Client: My target is an SH3 domain-containing protein from Polyphaga, possibly just one domain of it: MSGWQAVTEDRCYGIVIYNFTSNEDCKLRLNVGETVHILEEEENWYFGYATSNRIVQGVFPKSYIHITECMIDKSGPNPVFIPKQPQIVHEITTVLREWGTHWKHLYVVSVLIFCNLYNYCRNFK

The starting design is an 88-residue minibinder: NNMSAKEVKEANKKLAKKAEKQAKRLIKKLDKYVEENHPNDKKVKKHAEKIKKDLKKIVKAIKKGPEAGYFAILKYAPEIILLLGKIQ

Co-folded model of the target and the binder:
Amino acid sequence: MSGWQAVTEDRCYGIVIYNFTSNEDCKLRLNVGETVHILEEEENWYFGYATSNRIVQGVFPKSYIHITECMIDKSGPNPVFIPKQPQIVHEITTVLREWGTHWKHLYVVSVLIFCNLYNYCRNFK
Amino acid sequence: NNMSAKEVKEANKKLAKKAEKQAKRLIKKLDKYVEENHPNDKKVKKHAEKIKKDLKKIVKAIKKGPEAGYFAILKYAPEIILLLGKIQ
């Protein structure tokens, strides 16, 4: 893609601060509290992957990511990102991701229950 | 295998109980971290107090139900994550 530039190692790791959802194949779906590796950037977008799944790559908005420090272990076949974060920071972000997942699911289900009831009532003779 | 409205309410109540316990544990651990690593840093202490307040706001909203809980998480999680960057 024209205009994409490789990111430097000091800006290649971040934490997702807003849920990013899209049905477009090029866009990477991300949940709050996930961590990402950033490969390239342009004006408003990063390209990279969630550290939990390096194989699925895509674009996501820069404004949804908090850049944070990490160490990069290059001793193996693939780079490993080791956060410099204290354990408590990791625990809180992990719990926020867990809560986000649970309450997103409960909310979506509650909306579907309402929509099914509404459609049933409209179509009932 | 769809959930009923009653099942959603019961699941929310069970998960909210767990979330409250998690928040209390995290708050205690955060207080310990700040005291051990930044005992004389007033800015870090202020940021930590805001993190704890935001965690409590999320738990309060979670107890109200799925919509309130989900949107409180979306509202306060960004601030918590940014503040966590300031207490390291």
């Amino acid at each position: 893609m024209s205009g994409w530039q490789a990111v430097t190692e000091d800006r290649c790791y971040g934490i997702v601060i807003y849920n990013f959802t899209s049905n477009e194949d090029c866009k990477l779906r991300l949940n709050v509290g996930e961590t990402v590796h950033i490969l390239e950037e342009e004006e408003n977008w990063y390209f990279g992957y969630a550290t939990s799944n390096r194989i699925v790559q895509g674009v996501f908005p820069k404004s949804y990511i908090h850049i944070t420090e990490c160490m990069i272990d290059k001793s193996g076949p693939n780079p490993v990102f080791i956060p410099k974060q204290p354990q408590i920071v990791h625990e809180i972000t992990t719990v926020l991701r867990e809560w986000g997942t649970h309450w997103k699911h409960l909310y979506v289900v509650s909306v579907l229950i309402f929509c099914n009831l509404y459609n049933y009532c409209r179509n009932f003779k | 295998n769809n959930m009923s409205a009653k099942e959603v309410k019961e699941a929310n109540k069970k998960l909210a109980k767990k979330a409250e316990k998690q928040a209390k544990r995290l708050i205690k651990k955060l207080d310990k971290y700040v005291e051990e690593n930044h005992p004389n840093d007033k800015k870090v202490k202020k940021h930590a107090e805001k993190i704890k307040k935001d965690l409590k706001k999320i738990v309060k909203a979670i107890k109200k139900g799925p919509e309130a809980g989900y949107f409180a998480i979306l509202k306060y999680a960004p601030e918590i994550i940014l503040l966590l960057g300031k207490i390291q």

How does it sit?

Consultant: All the structures and binding effects I describe are computed, not measured. Binder helices 1 and 3 lie against the target's helical stretch from I88 to Y107, with helix 2 helping to cover target W99. Helix 3 also reaches target I15, I17 and H66. The contact is largely hydrophobic, with salt bridges to target E91 and E98. This design is our first reference.

Client: The first step is M to S at position 3 and R to F at position 25. Binder M3, in a loop, grazes the target, and R25 on helix 1 pairs with target E91.

Consultant: It scores level with the reference, which stays. Binder S3 has no steady contact and F25 only brushes target E91. That salt bridge seems dispensable, perhaps because binder K29 also pairs with E91.

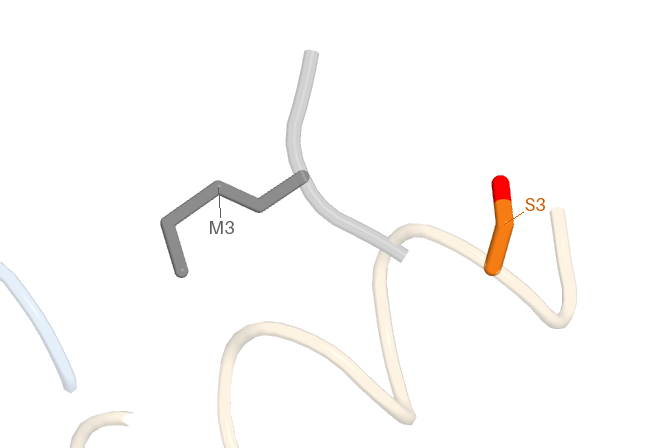
M to S at binder position 3, old side chain gray and new orange, with the old binder overlaid on the new pose and no target residue (otherwise blue) near enough to draw. Only one of the repeated predictions is pictured each time, with dashes for its possible hydrogen bonds; some don't hold up in repeat predictions, and the text doesn't count them.

Client: What about K to V at position 29 and I to P at position 58? Binder K29 touches target I88 and E91, and I58 on helix 2 rests on target W99.

Consultant: Predicted affinity is about unchanged, so neither is kept. Binder V29 retains target I88 without the salt bridge, and P58 touches target W99 and W103. Proline usually strains a helix, and the contacts don't explain its tolerance here.

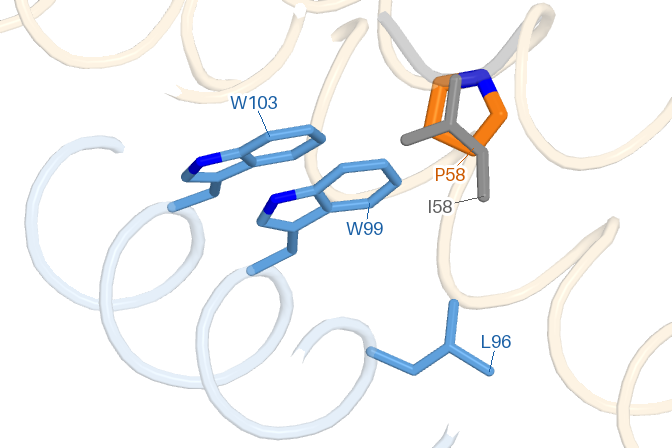
I to P at binder position 58, with target L96, W99 and W103.

Client: Next come K to E at position 6, A to G at position 19 and P to S at position 78. Binder K6 has no steady partner, A19 touches target W99, and P78 on helix 3 meets target I17 and Y18.

Consultant: The score shows no real difference, and the reference stands. Binder E6 stays free, G19 largely leaves target W99, and S78 keeps both partners, suggesting little depends on the proline ring.

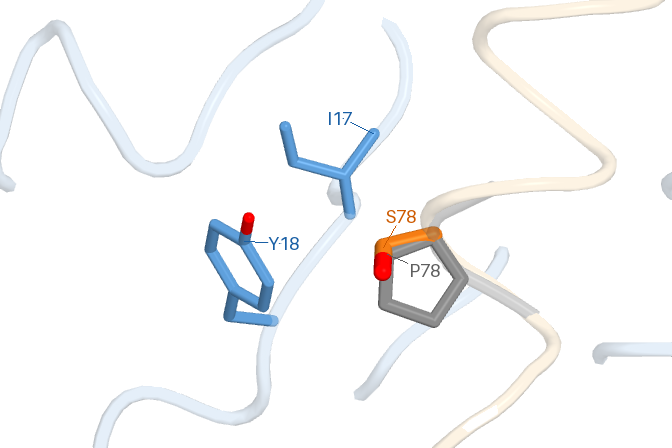
P to S at binder position 78, with target I17 and Y18.

Client: And V to S at position 8, Y to L at position 70 and Q to M at position 88? Binder V8 skims the target and Q88 meets target Q85, P86 and V89. Binder Y70 hydrogen-bonds to target N19 and lies against W103, K104 and Y107.

Consultant: The modelled interface holds steady, so nothing carries forward. Binder S8 remains marginal, M88 keeps its partners, and L70 keeps the packing without the hydrogen bond. Hydrophobic coverage may matter more at 70 than the hydroxyl.

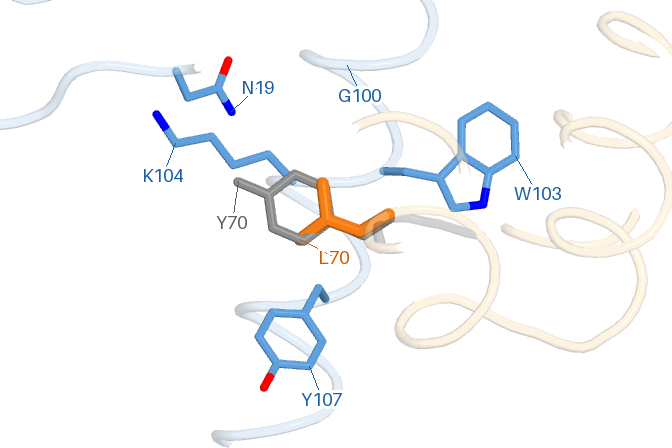
Y to L at binder position 70, with target N19, G100, W103, K104 and Y107.

Client: Take M to F at position 3 and L to Q at position 82. Binder M3 grazes target H105, V109 and I113, while L82 on helix 3 contacts target H66.

Consultant: It ties with the reference and is set aside. Binder F3 settles on target V109 and I113, while Q82 only brushes H66 and I17. The effects may cancel, or both may be small.

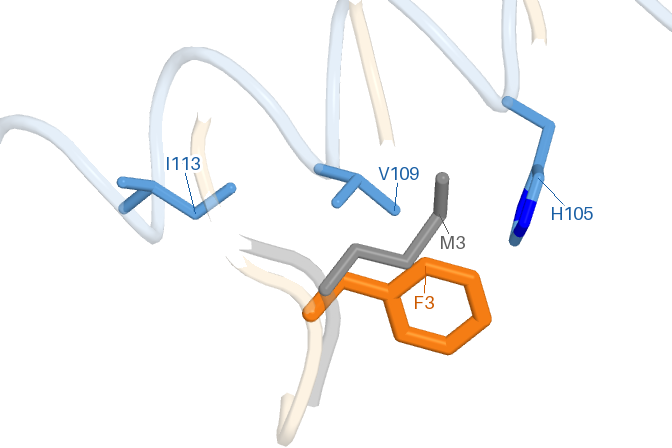
M to F at binder position 3, with target H105, V109 and I113.

Client: What of N to L at position 2, A to S at position 5 and P to L at position 66? Binder N2 has no steady contact, A5 skims target I113, and P66, in a loop, touches target L106 and Y107.

Consultant: This scores above the reference and replaces it. Binder L2 reaches target L112, while S5 and L66 keep their predecessors' partners. Extra hydrophobic contact may help, but no edit can be credited alone.

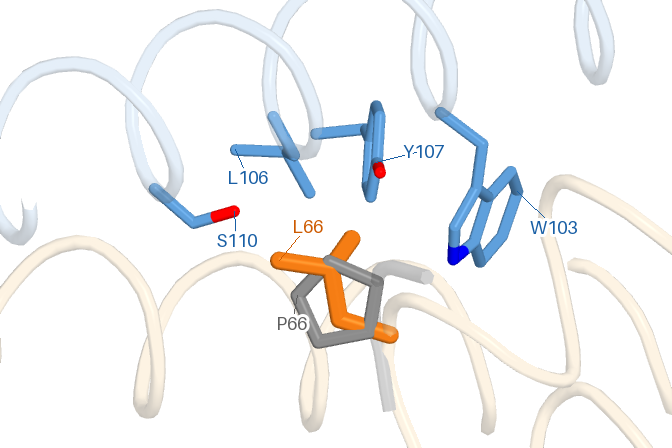
P to L at binder position 66, with target W103, L106, Y107 and S110.

Client: Now I to F at position 51 and L to V at position 74. Binder I51 on helix 2 and L74 on helix 3 lightly touch target I92 and N19, respectively.

Consultant: Predicted affinity is far lower, and both are dropped. Binder F51 gains contact with target I92 and V74 still skims N19, but binder L2 loses target L112 and binder L30 loses target I88. The larger ring might disturb helix packing.

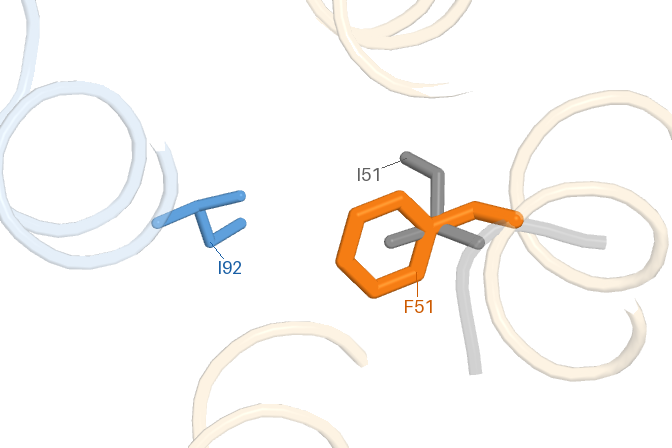
I to F at binder position 51, with target I92.

Client: Suppose we make L to N at position 74 and L to N at position 82, where the leucines skim target N19 and contact target H66.

Consultant: That is inferior by the score, so the leucines stay. Binder N74 hydrogen-bonds to target N19, but binder Y70 loses that bond, and N82 hardly reaches target H66. Exchanging one hydrogen bond for another probably cannot repay the lost hydrophobic surface.

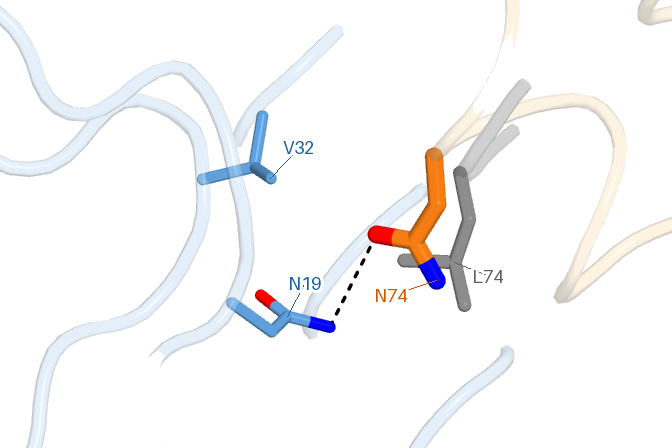
L to N at binder position 74, with target N19 and V32.

Client: How about A to G at position 19 and I to Y at position 73? Binder A19 touches target W99, and I73 on helix 3 touches target W99 and W103.

Consultant: The modelled interface improves, giving a new reference. Binder G19 barely reaches target W99. Binder Y73 lies against target V32, L96, W99, G100 and W103, and hydrogen-bonds to the backbone of V32 and L96. Tyrosine seems suited to filling this hollow while satisfying its polar groups. It is the likelier contributor, since G19 appeared in a neutral step, though neither is isolated.

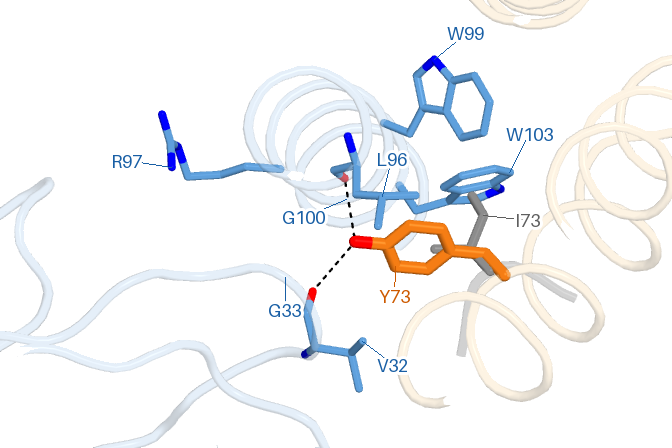
I to Y at binder position 73, with target V32, G33, L96, R97, W99, G100 and W103.

Client: Then K to E at position 18 and K to L at position 29? These helix 1 lysines pair with target E98 and E91, and K29 also touches target I88.

Consultant: The step is predicted to impair binding and is discarded. Binder E18 has no steady contact, and L29 touches target E91 with no salt bridge. Valine was tolerated at 29, so I suspect the negative charge placed near target E98.

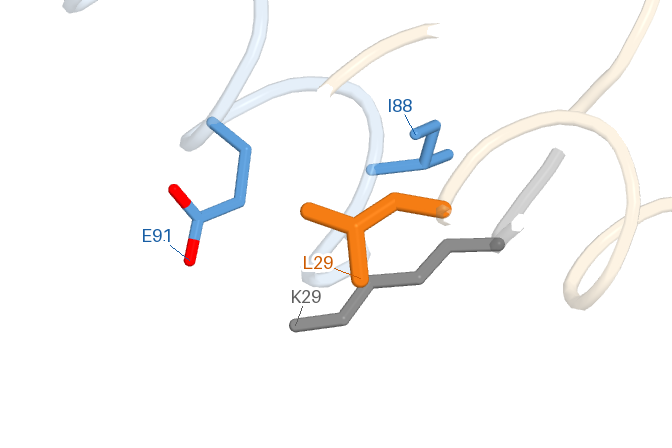
K to L at binder position 29, with target I88 and E91.

Client: Consider L to F at position 15 and I to A at position 81. Binder L15 on helix 1 contacts target W99, H102 and W103, and I81 on helix 3 spans target I15, I17, H66 and L96.

Consultant: It scores far below the reference, which stays. Binder F15 keeps its partners, but A81 retains only target I17. Alanine probably leaves a hydrophobic gap, though the ring at 15 may also fit poorly.

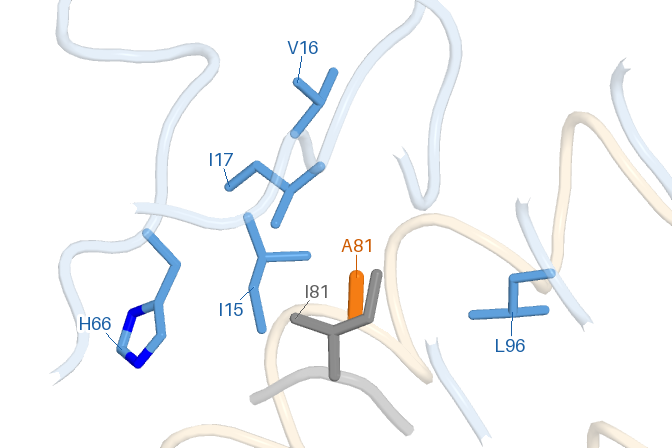
I to A at binder position 81, with target I15, V16, I17, H66 and L96.

Client: What follows from L to F at position 26 and Y to R at position 70? Binder L26 on helix 1 covers target E91, I92 and V95, and Y70 meets target N19, W103 and Y107.

Consultant: The modelled interface deteriorates sharply, so neither survives. Binder F26 shifts to target I88 and I92, leaving V95. Binder R70 keeps both aromatic partners but not the hydrogen bond. Leucine lost that bond harmlessly, so the charge at 70 or the bulk at 26 is more suspect.

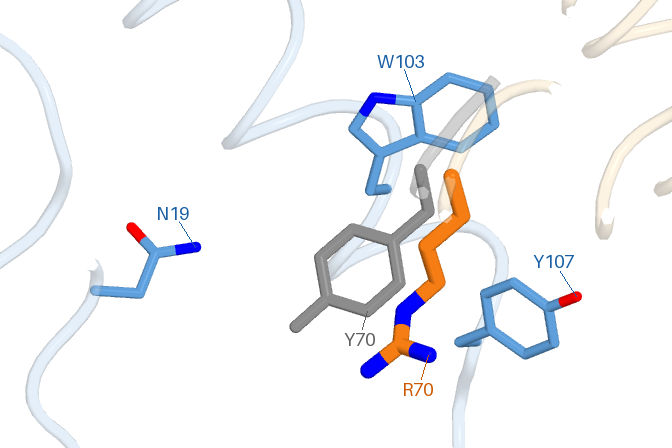
Y to R at binder position 70, with target N19, W103 and Y107.

Client: And R to Q at position 25 with Y to K at position 73? Binder R25 pairs with target E91, and Y73 fills the hollow between target V32 and W103.

Consultant: The pair is predicted to impair binding greatly and is rejected. Binder Q25 has no steady contact, and K73 keeps only target W103, without backbone hydrogen bonds. Since R25 was replaceable earlier, losing the tyrosine is the likelier cause.

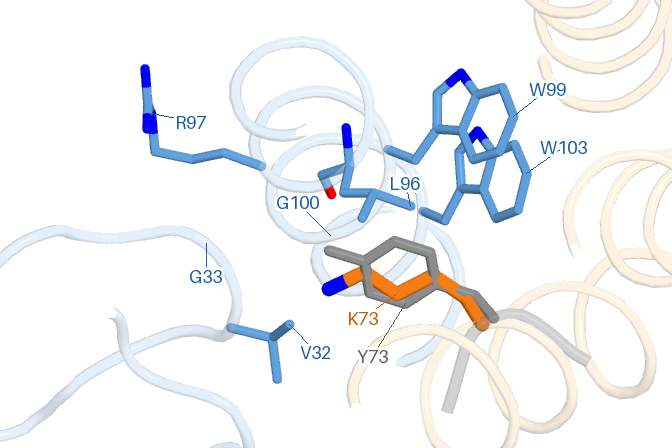
Y to K at binder position 73, with target V32, G33, L96, R97, W99, G100 and W103.

Client: Next are L to Y at position 15, L to F at position 30 and L to S at position 74. Binder L15 contacts target W99, H102 and W103, L30 on helix 1 touches target I88, and L74 now rests on target V32.

Consultant: This is much inferior by the score, and the reference holds. Binder Y15 keeps its partners and F30 adds target I92, but S74 loses contact and binder K18 loses its salt bridge. Crowding at 15 or lost packing at 74 could be responsible.

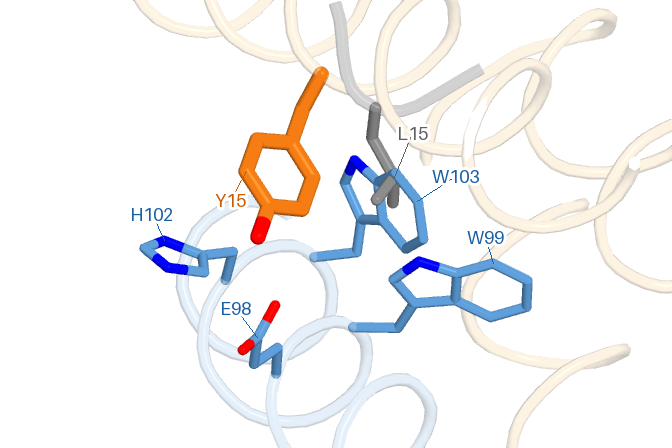
L to Y at binder position 15, with target E98, W99, H102 and W103.

Client: What about L to F at position 30 with L to N at position 66? Binder L30 touches target I88. Binder L66 contacts target W103 and L106, with a backbone hydrogen bond to W103.

Consultant: Predicted affinity is higher, and this becomes the reference. Binder F30 covers target I88 and I92, while N66 only brushes target Y107. Binder N12 gains hydrogen bonds to target H102 and Y107. Either the broader packing or that rearrangement may help, and the previous step's loss now looks less likely to come from F30.

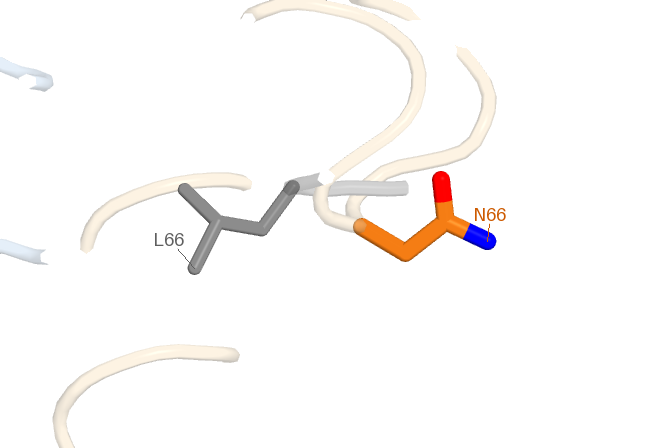
L to N at binder position 66, with the old binder overlaid on the new pose and no target residue near enough to draw.

Client: Take R to M at position 25, F to L at position 30 and Y to K at position 73. Binder R25 pairs with target E91, F30 covers target I88 and I92, and Y73 occupies its hollow.

Consultant: The score falls far below the reference, so none is kept. Binder M25 skims target E91, L30 gives up target I92, and K73 touches only target V32 and G100. Again, lysine seems a poor substitute for a ring with backbone hydrogen bonds, though the other edits may contribute.

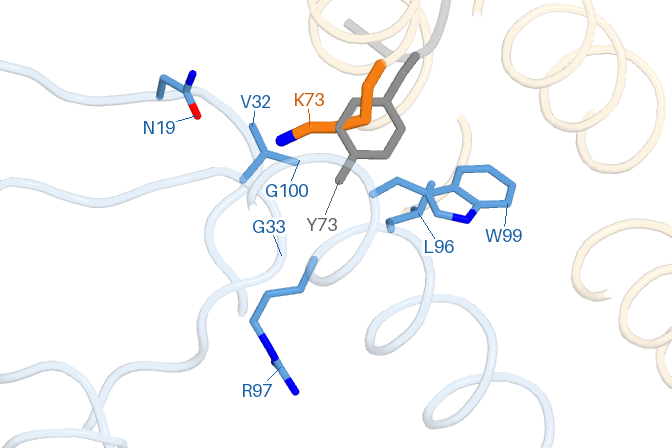
Y to K at binder position 73, with target N19, V32, G33, L96, R97, W99 and G100.

Client: And L to P at position 15 with I to P at position 80? Binder L15 contacts target H102 and W103, and I80 on helix 3 touches target L96.

Consultant: Predicted affinity is much lower, and both are discarded. Binder P15 loses target W103 and P80 barely reaches target L96. Prolines probably distort the main binding helices as well as removing packing.

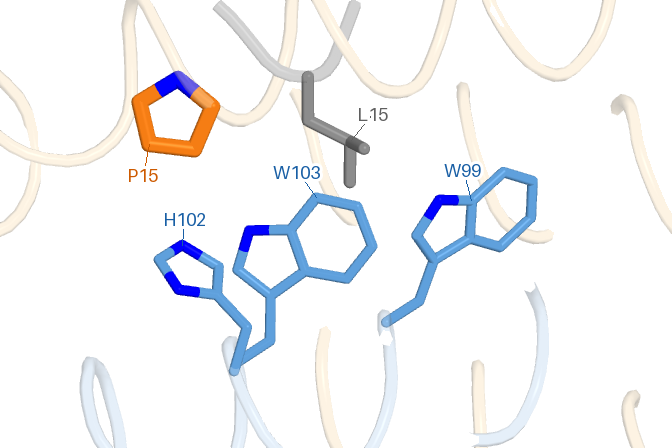
L to P at binder position 15, with target W99, H102 and W103.

Client: Which design is best overall?

Consultant: The reference from step 15, which scores far above the start and has a confidently predicted interface. It carries binder L2, S5, G19, F30, N66 and Y73: NLMSSKEVKEANKKLAKKGEKQAKRLIKKFDKYVEENHPNDKKVKKHAEKIKKDLKKIVKAIKKGNEAGYFAYLKYAPEIILLLGKIQ

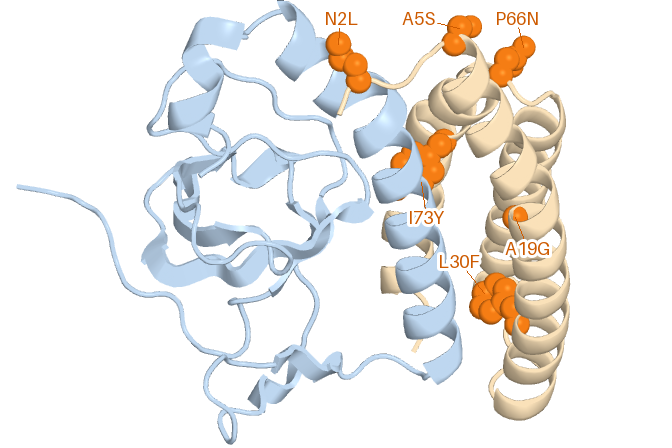
The final complex, target pale blue and binder pale orange, with side chains that differ from the start as orange spheres.

Client: So what does this target want?

Consultant: The predictions favor hydrophobic coverage of its helical face and neighbouring strands, though grouped edits leave individual roles inferred. On binder helix 3, they favor tyrosine at 73 for the hollow by target V32 and L96, leucine at 74, isoleucine at 81, and tyrosine or leucine at 70. On helix 1, they favor leucine at 15 and 26, phenylalanine at 30 over target I88 and I92, and lysine at 18 opposite target E98. Binder positions 3, 25 and 29 look more forgiving. They argue against positive charges at 70 and 73, a negative charge at 18, smaller residues at 74 and 81, aromatic rings at 15, 26 and 51, and prolines at 15 and 80.